Client: A tryptophan sits among the mostly nonpolar helical residues of this site on a zinc-binding dehydrogenase from Klebsiella pneumoniae.

The target sequence is: LVAHKPRTLGNASTAALPLTAITAWELLFHRLGVEEGGNAGDTLLIVGAAGGVGSILTQLASKLTAMTVIGTASRPESQQWVREAGAHHVIDHSKPLADELARIGITSVTHVASLTNT

The starting nanobody is: QVQLVESGGGLVQPGGSLRLSCVDSRSISSTGLSNWYRQAPGKERELVAALLGNVLAFYADSVKGRFTISRDNAKNTVYLQMRDLKPEDTAVYYCNLIDFRDPDDSPWGQGTQVTVSS

A model of the two together, with the target as the first chain:
């Protein structure tokens, strides 16, 4: 049994949901090679985590893996959205990412998904 | 070749409830997207609800809070629980199941009519 709160991604992302869902799933489990329920000790950085693919990817990684999930967004409302999607940390991609990772005490990232300017 | 059979539709008064079922003739893994669409006369088919894997549910704004999508993997059945039905929910409801291992084989069922009238 899996119980989940309903979530709305906005009207535009609902219309494109099948494509964005397939893209996020393929990126996480195929391209990045992450294992469902696995990857404890690994860290995933999602650049552009507030977008359609990014928010689904954040939720999948948070719910289906043991990774630490870091999402990026540049505006406060988007940063809050990324936290609600399940990111363990949120950093600001309008600033140098190395500085932002240092600010939150992260010394290494094992997986990266870059979703901006894709 | 996948055979999808929707059921559970009918005539109901406003405020009533129905539960739609979609049975897949083949076993579908939890690695996919289960969709419910609806099509009212003279309108385009629209996505109403989706369940990614067995963990993330998505809803159109028009049904958020009233509809719940779920899946019973043991029965290869996807459900759409509809509550507080309104005349504007009147439509033929279709399920569409996408298996991420073979996304091109995503057939449609015949649909089940839901009619909400005072």
């Amino acid at each position: 049994l899996v119980a989940h709160k309903p979530r709305t991604l906005g009207n535009a992302s609902t219309a494109a949901l099948p494509l964005t869902a397939i893209t996020a799933w393929e990126l996480l489990f195929h391209r990045l090679g992450v294992e469902e329920g696995g990857n404890a000790g690994d860290t995933l950085l999602i650049v552009g985590a507030a977008g359609g693919v990014g928010s689904i990817l954040t939720q999948l990684a948070s719910k289906l893996t043991a990774m630490t999930v870091i999402g990026t967004a540049s505006r406060p409302e988007s940063q809050q959205w990324v936290r609600e999607a399940g990111a363990h940390h949120v950093i600001d991609h309008s600033k140098p990412l190395a500085d932002e990772l240092a600010r939150i005490g992260i010394t290494s990232v094992t997986h990266v998904a870059s979703l901006t300017n894709t | 070749q996948v055979q999808l059979v929707e059921s559970g539709g009918g005539l109901v008064q406003p405020g009533g409830s129905l539960r739609l079922s979609c049975v897949d003739s083949r076993s579908i893994s939890s690695t996919g997207l289960s969709n419910w669409y609806r099509q009212a006369p003279g309108k385009e088919r629209e996505l109403v609800a989706a369940l990614l894997g067995n963990v993330l549910a998505f809803y159109a704004d028009s049904v958020k809070g009233r509809f719940t999508i779920s899946r019973d993997n043991a029965k290869n059945t996807v459900y759409l629980q509809m509550r507080d039905l309104k005349p504007e929910d009147t439509a033929v409801y279709y399920c569409n199941l996408i298996d991420f291992r073979d996304p091109d084989d995503s057939p449609w069922g015949q649909g089940t009519q839901v009619t909400v009238s005072s």

How do they meet?

Consultant: Every structure and outcome here comes from computational prediction, with no assay behind it. Numbering runs sequentially along each chain, without an antibody scheme.

That tryptophan is target Trp25, contacted by binder Thr31 in CDR1, Leu52 in CDR2 and Phe100 in CDR3. Binder Leu33 covers target Pro18 and Ala21, while framework Leu47 and CDR2's Phe58 meet target Leu17. Binder Val55 and Leu56 lie along the target helix bearing Leu60 and Leu64.

Client: The first round changes Ser30 to Gly and Thr31 to Arg in CDR1. Is this variant predicted to bind more strongly?

Consultant: Yes, it appears to, and it becomes the running best. Position 30 still only grazes target Trp25, and Arg31 touches that ring less than threonine does, so the contacts don't explain the gain.

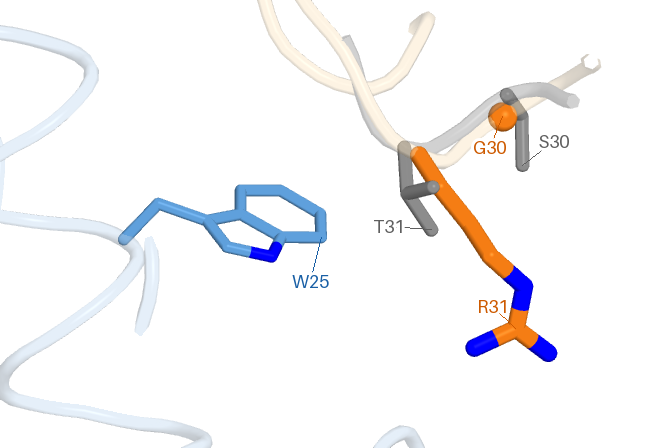
Ser30 to Gly and Thr31 to Arg beside target Trp25, with old side chains gray, new ones orange and target residues blue. The close-ups each come from a single predicted structure, whose polar contacts are dashed; the text goes by what most predictions agree on, which may be fewer bonds.

Client: Is binding enhanced by Arg31 to Trp with Ile98 to Phe in CDR3?

Consultant: No, it is predicted to be greatly diminished. In the running best, Arg31 brushes target Trp25, and Ile98 brushes target Pro18 and Ile22. The variant cannot be placed reliably, so what either new ring does is unknown.

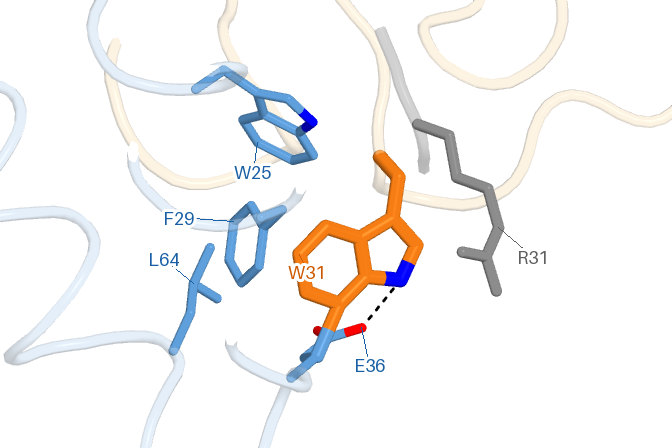
Arg31 to Trp, with target Trp25, Phe29, Glu36 and Leu64.

Client: Would Leu33 to Val in CDR1 and Gly53 to Ala in CDR2 be worth keeping?

Consultant: No, predicted binding declines. Leu33 rests against target Pro18 and Ala21, whereas the shorter valine only just reaches Ala21. Ala53 lightly touches target Trp25 and Leu64, and binder Leu52 loses its packing against Trp25. Thinner nonpolar coverage is a plausible cause.

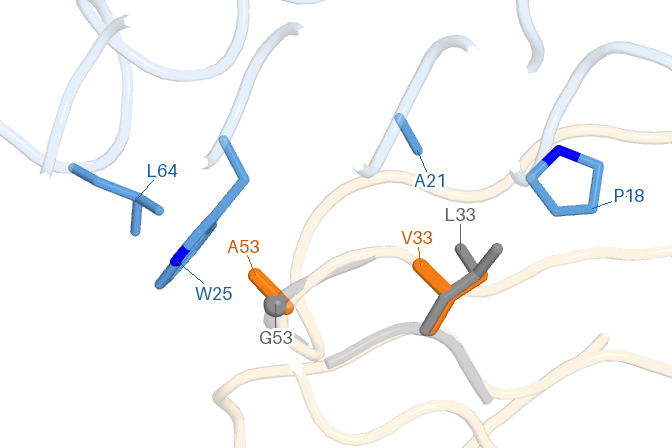
Leu33 to Val and Gly53 to Ala, with target Pro18, Ala21, Trp25 and Leu64.

Client: If the running best acquires Leu52 to Ile, plus Asp99 to Ser and Arg101 to Ser in CDR3, which way does binding move?

Consultant: Probably nowhere; the prediction stays flat, and these are set aside. Ile52 keeps target Ala21 but trades Trp25 and Leu60 for Ile56, apparently an even nonpolar exchange. Neither CDR3 position has a lasting target contact before or after.

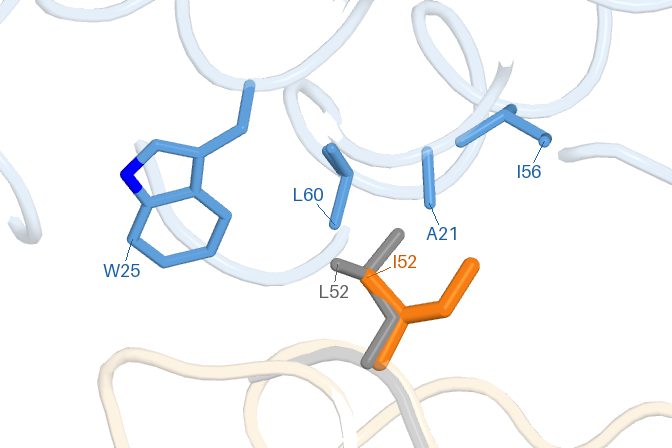
Leu52 to Ile among target Ala21, Trp25, Ile56 and Leu60.

Client: Is Ile98 to Tyr with Phe100 to Arg, both in CDR3, an upgrade?

Consultant: No, a predicted downgrade. The binder shifts, and Tyr98 sits more firmly on target Pro18 and Ile22. Arg100 keeps target Ile22 but exchanges Trp25 for Leu19. Losing the contact between aromatic rings may outweigh what tyrosine adds.

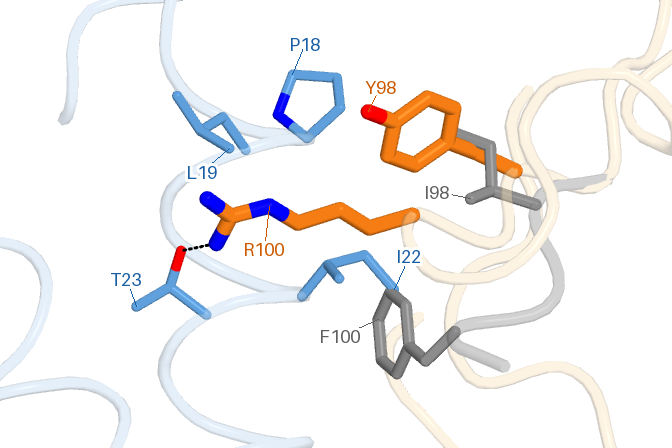
Phe100 to Arg and Ile98 to Tyr near target Pro18, Leu19 and Ile22, with the old binder laid onto the new pose.

Client: What happens with Ala57 to Val in CDR2 alongside Phe100 to Arg?

Consultant: Computed binding deteriorates sharply. No dependable arrangement emerges. Ala57 has no stable target contact to lose, while Phe100 lies against target Ile22 and Trp25. Suspicion again falls on putting a charge at that nonpolar patch, though neither round isolates it.

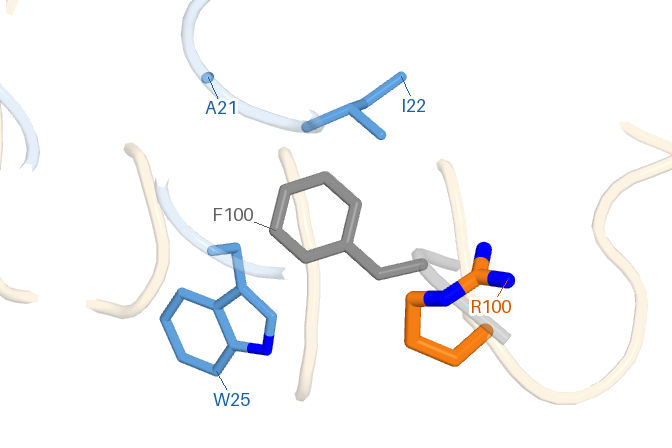
Phe100 to Arg near target Ala21, Ile22 and Trp25, with the variant laid onto the earlier design's pose.

Client: Is a variant with Arg31 to Trp and Phe58 to Met predicted to bind more strongly?

Consultant: No, it is predicted to bind far more weakly. Trp31 does settle against target Trp25, but Met58 holds only target Leu17, where phenylalanine also reaches Ile56. The binder moves, and its Leu56 comes off target Lys63. The CDR2 losses seem to exceed any CDR1 gain.

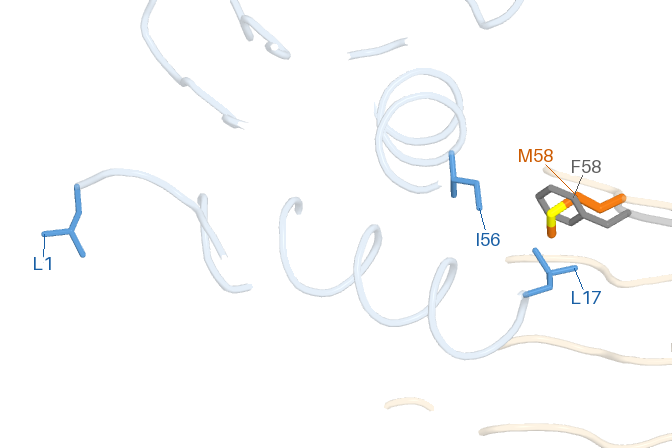
Phe58 to Met, with target Leu1, Leu17 and Ile56.

Client: Do Gly32 to Ala in CDR1 and Val55 to Arg in CDR2 enhance binding?

Consultant: No, modelled binding is diminished. Ala32 gains contact with target Trp25. Arg55 replaces valine's packing against target Leu64 with a hydrogen bond to the backbone of target Lys63. Such a bond competes with water and may not repay the lost packing, although Ala32 could also contribute.

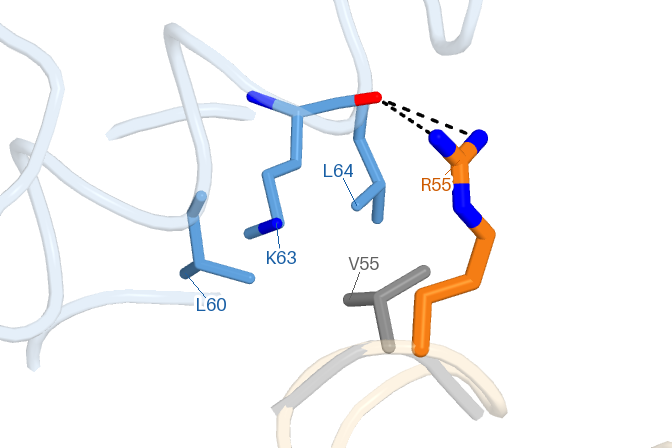
Val55 to Arg beside target Leu60, Lys63 and Leu64.

Client: Would Phe58 to Ile and Tyr59 to His, both in CDR2, be worth adopting?

Consultant: No, binding is expected to decline. In this comparison, neither side chain at 59 steadily engages the target. Ile58, like methionine, keeps target Leu17 and loses target Ile56, suggesting that phenylalanine's broad ring suits this surface better.

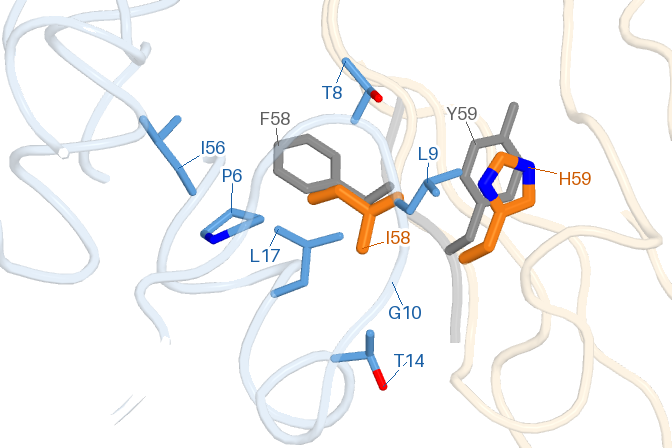
Phe58 to Ile and Tyr59 to His, with target residues including Pro6, Leu17 and Ile56.

Client: Suppose CDR2 acquires Ala50 to Gly, Leu52 to Phe and Tyr59 to Phe. Where does binding go?

Consultant: Steeply downward, by the prediction. In the running best, Ala50 skims target Leu17, Leu52 fits among target Ala21, Trp25 and Leu60, and Tyr59 makes no firm contact. A rigid ring at 52 might crowd that space, but the variant's placement is too uncertain to tell.

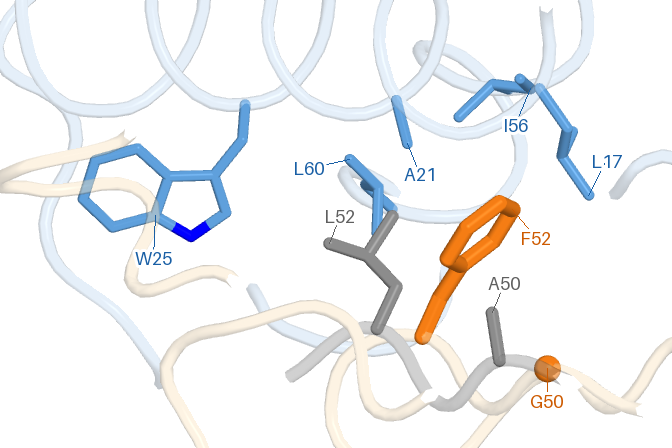
Leu52 to Phe and Ala50 to Gly, with target Leu17, Ala21, Trp25, Ile56 and Leu60.

Client: Is combining Leu33 to Ile, Leu52 to Ile and Gly53 to Ala an upgrade?

Consultant: Yes, a predicted upgrade, and all three join the running best. Ile33 retains target Pro18 and Ala21, which valine could not. Ile52 keeps Ala21 and leaves target Trp25 and Leu60 for Leu17, while Ala53's methyl group settles on Trp25. As the binder repositions, its Val55 gains target Lys63 and its Pro103 gains target Ile22. Ile52 and Ala53 have each appeared without a gain, so the benefit may depend on how the three fit together.

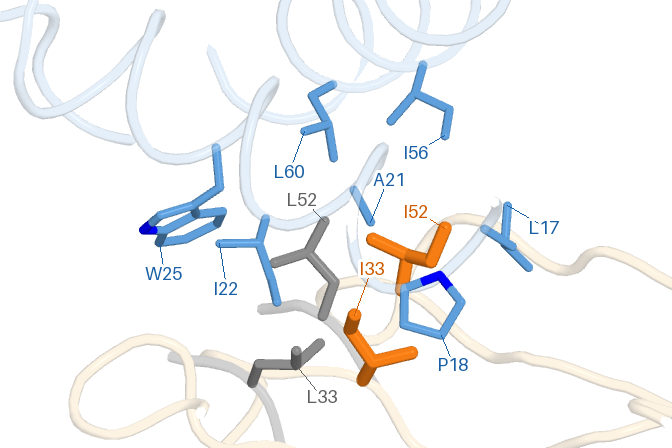
Leu52 to Ile and Leu33 to Ile, with target residues including Leu17, Pro18, Ala21 and Trp25.

Client: What happens when the binder carries Leu56 to Asn and Phe100 to Leu?

Consultant: Predicted binding deteriorates badly. Leu56 ordinarily lies across target Gln59, Leu60 and Lys63, and Phe100 across target Ile22 and Trp25. Making one polar and removing the other's ring could weaken both patches, though there is no trustworthy complex to inspect.

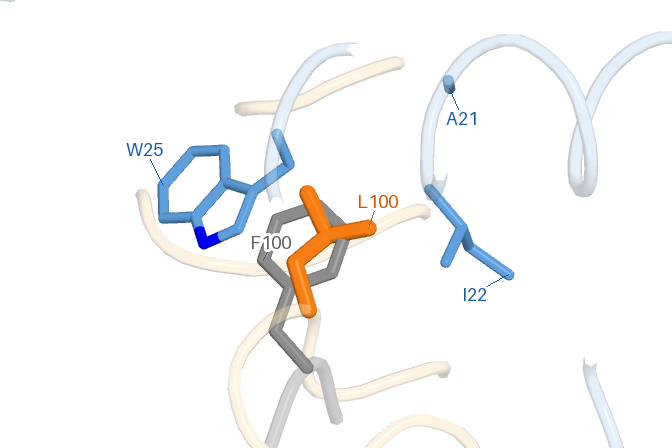
Phe100 to Leu beside target Ala21, Ile22 and Trp25.

Client: Are Arg101 to Ser and Asp105 to Asn in CDR3 predicted to strengthen binding?

Consultant: No, it appears comparable, so the running best stands. The pose changes, but neither position holds on to the target with either side chain.

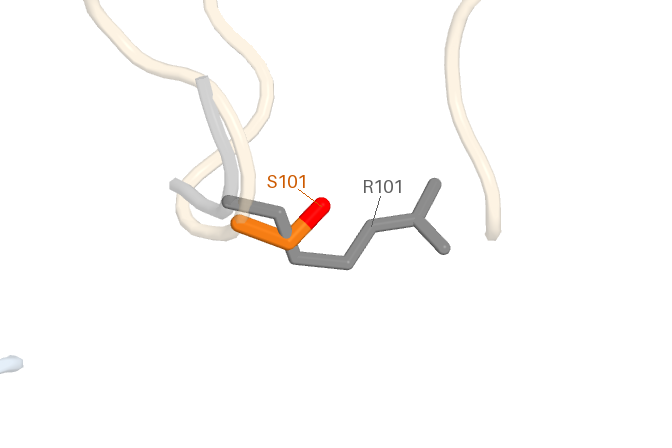
Arg101 to Ser, with no target residue close enough to draw.

Client: Is binding enhanced by Asp99 to Thr with Asp105 to Asn?

Consultant: Yes, it is enhanced in the prediction, and both mutations are carried forward. Neither position makes steady contact before or after, but the binder shifts and its Arg31 meets target Glu36. Removing two negative charges might reshape CDR3 or ease the approach to that glutamate. Any such effect is indirect, and neither mutation earns the credit alone.

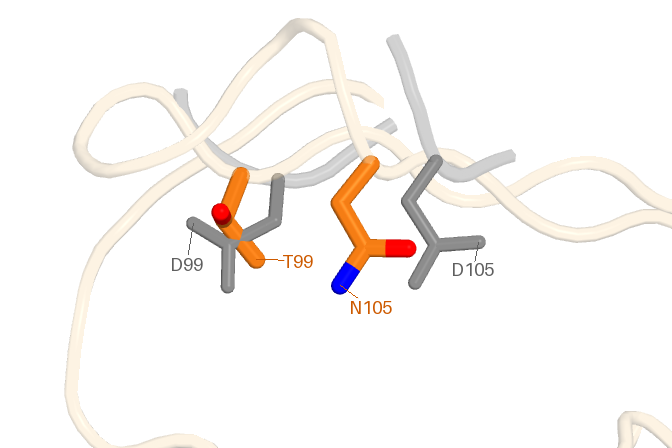
Asp99 to Thr and Asp105 to Asn, with no target residue near enough to show.

Client: Would Ser34 to Arg in CDR1 and Asn105 to Gly in CDR3 be worth keeping?

Consultant: No, computed binding declines severely. Neither original residue has a persistent target contact, and the variant finds no convincing placement, so the contacts leave this unexplained.

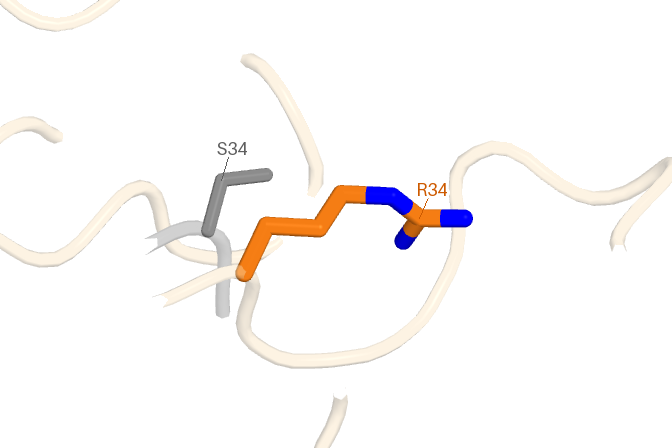
Ser34 to Arg, with no target residue within drawing range.

Client: With Ile52 to His and Phe100 to Leu, which direction would binding move?

Consultant: Far downward, the prediction suggests. Ile52 covers target Leu17 and Ala21, whose side chains offer polar histidine no hydrogen-bond partner, and Leu100 removes the ring beside target Trp25. Either could hurt, but the new contacts cannot be modelled with confidence.

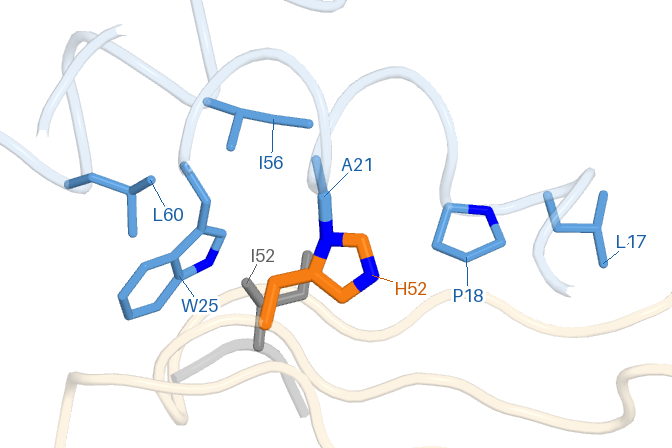
Ile52 to His, with target residues including Leu17, Ala21 and Trp25.

Client: Which design comes out best overall?

Consultant: The one carrying Gly30, Arg31, Ile33, Ile52, Ala53, Thr99 and Asn105. It is predicted to bind far better than the start, with moderate confidence in its interface.

Its sequence is: QVQLVESGGGLVQPGGSLRLSCVDSRSISGRGISNWYRQAPGKERELVAALIANVLAFYADSVKGRFTISRDNAKNTVYLQMRDLKPEDTAVYYCNLITFRDPDNSPWGQGTQVTVSS

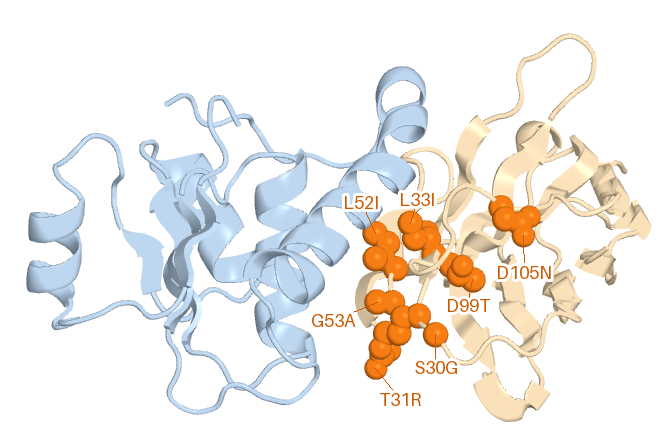
The whole final complex, with the target pale blue, the binder pale orange and side chains that differ from the start as orange spheres.

Client: So what does this target want from a binder?

Consultant: The predictions favor closely fitted nonpolar side chains. Binder Ile33, Leu47, Ile52 and Phe58 together cover target Thr14, Leu17, Pro18 and Ala21. Small Ala53 and aromatic Phe100 meet target Trp25, and Phe100 shares target Ile22 with binder Pro103. Aliphatic Val55 and Leu56 cover the target helix from Gln59 to Leu64. Charge has a place at binder Arg31, which lies against Trp25 and forms a salt bridge with target Glu36, and neutral residues at 99 and 105 are favored as a pair.

The predictions disfavor designs that replace Phe58 or Phe100, shorten position 33, put rings at 31, 52 or 98, or make 55 or 56 polar. Each of those changes comes with other mutations, so treat them as cautions whose individual costs remain uncertain.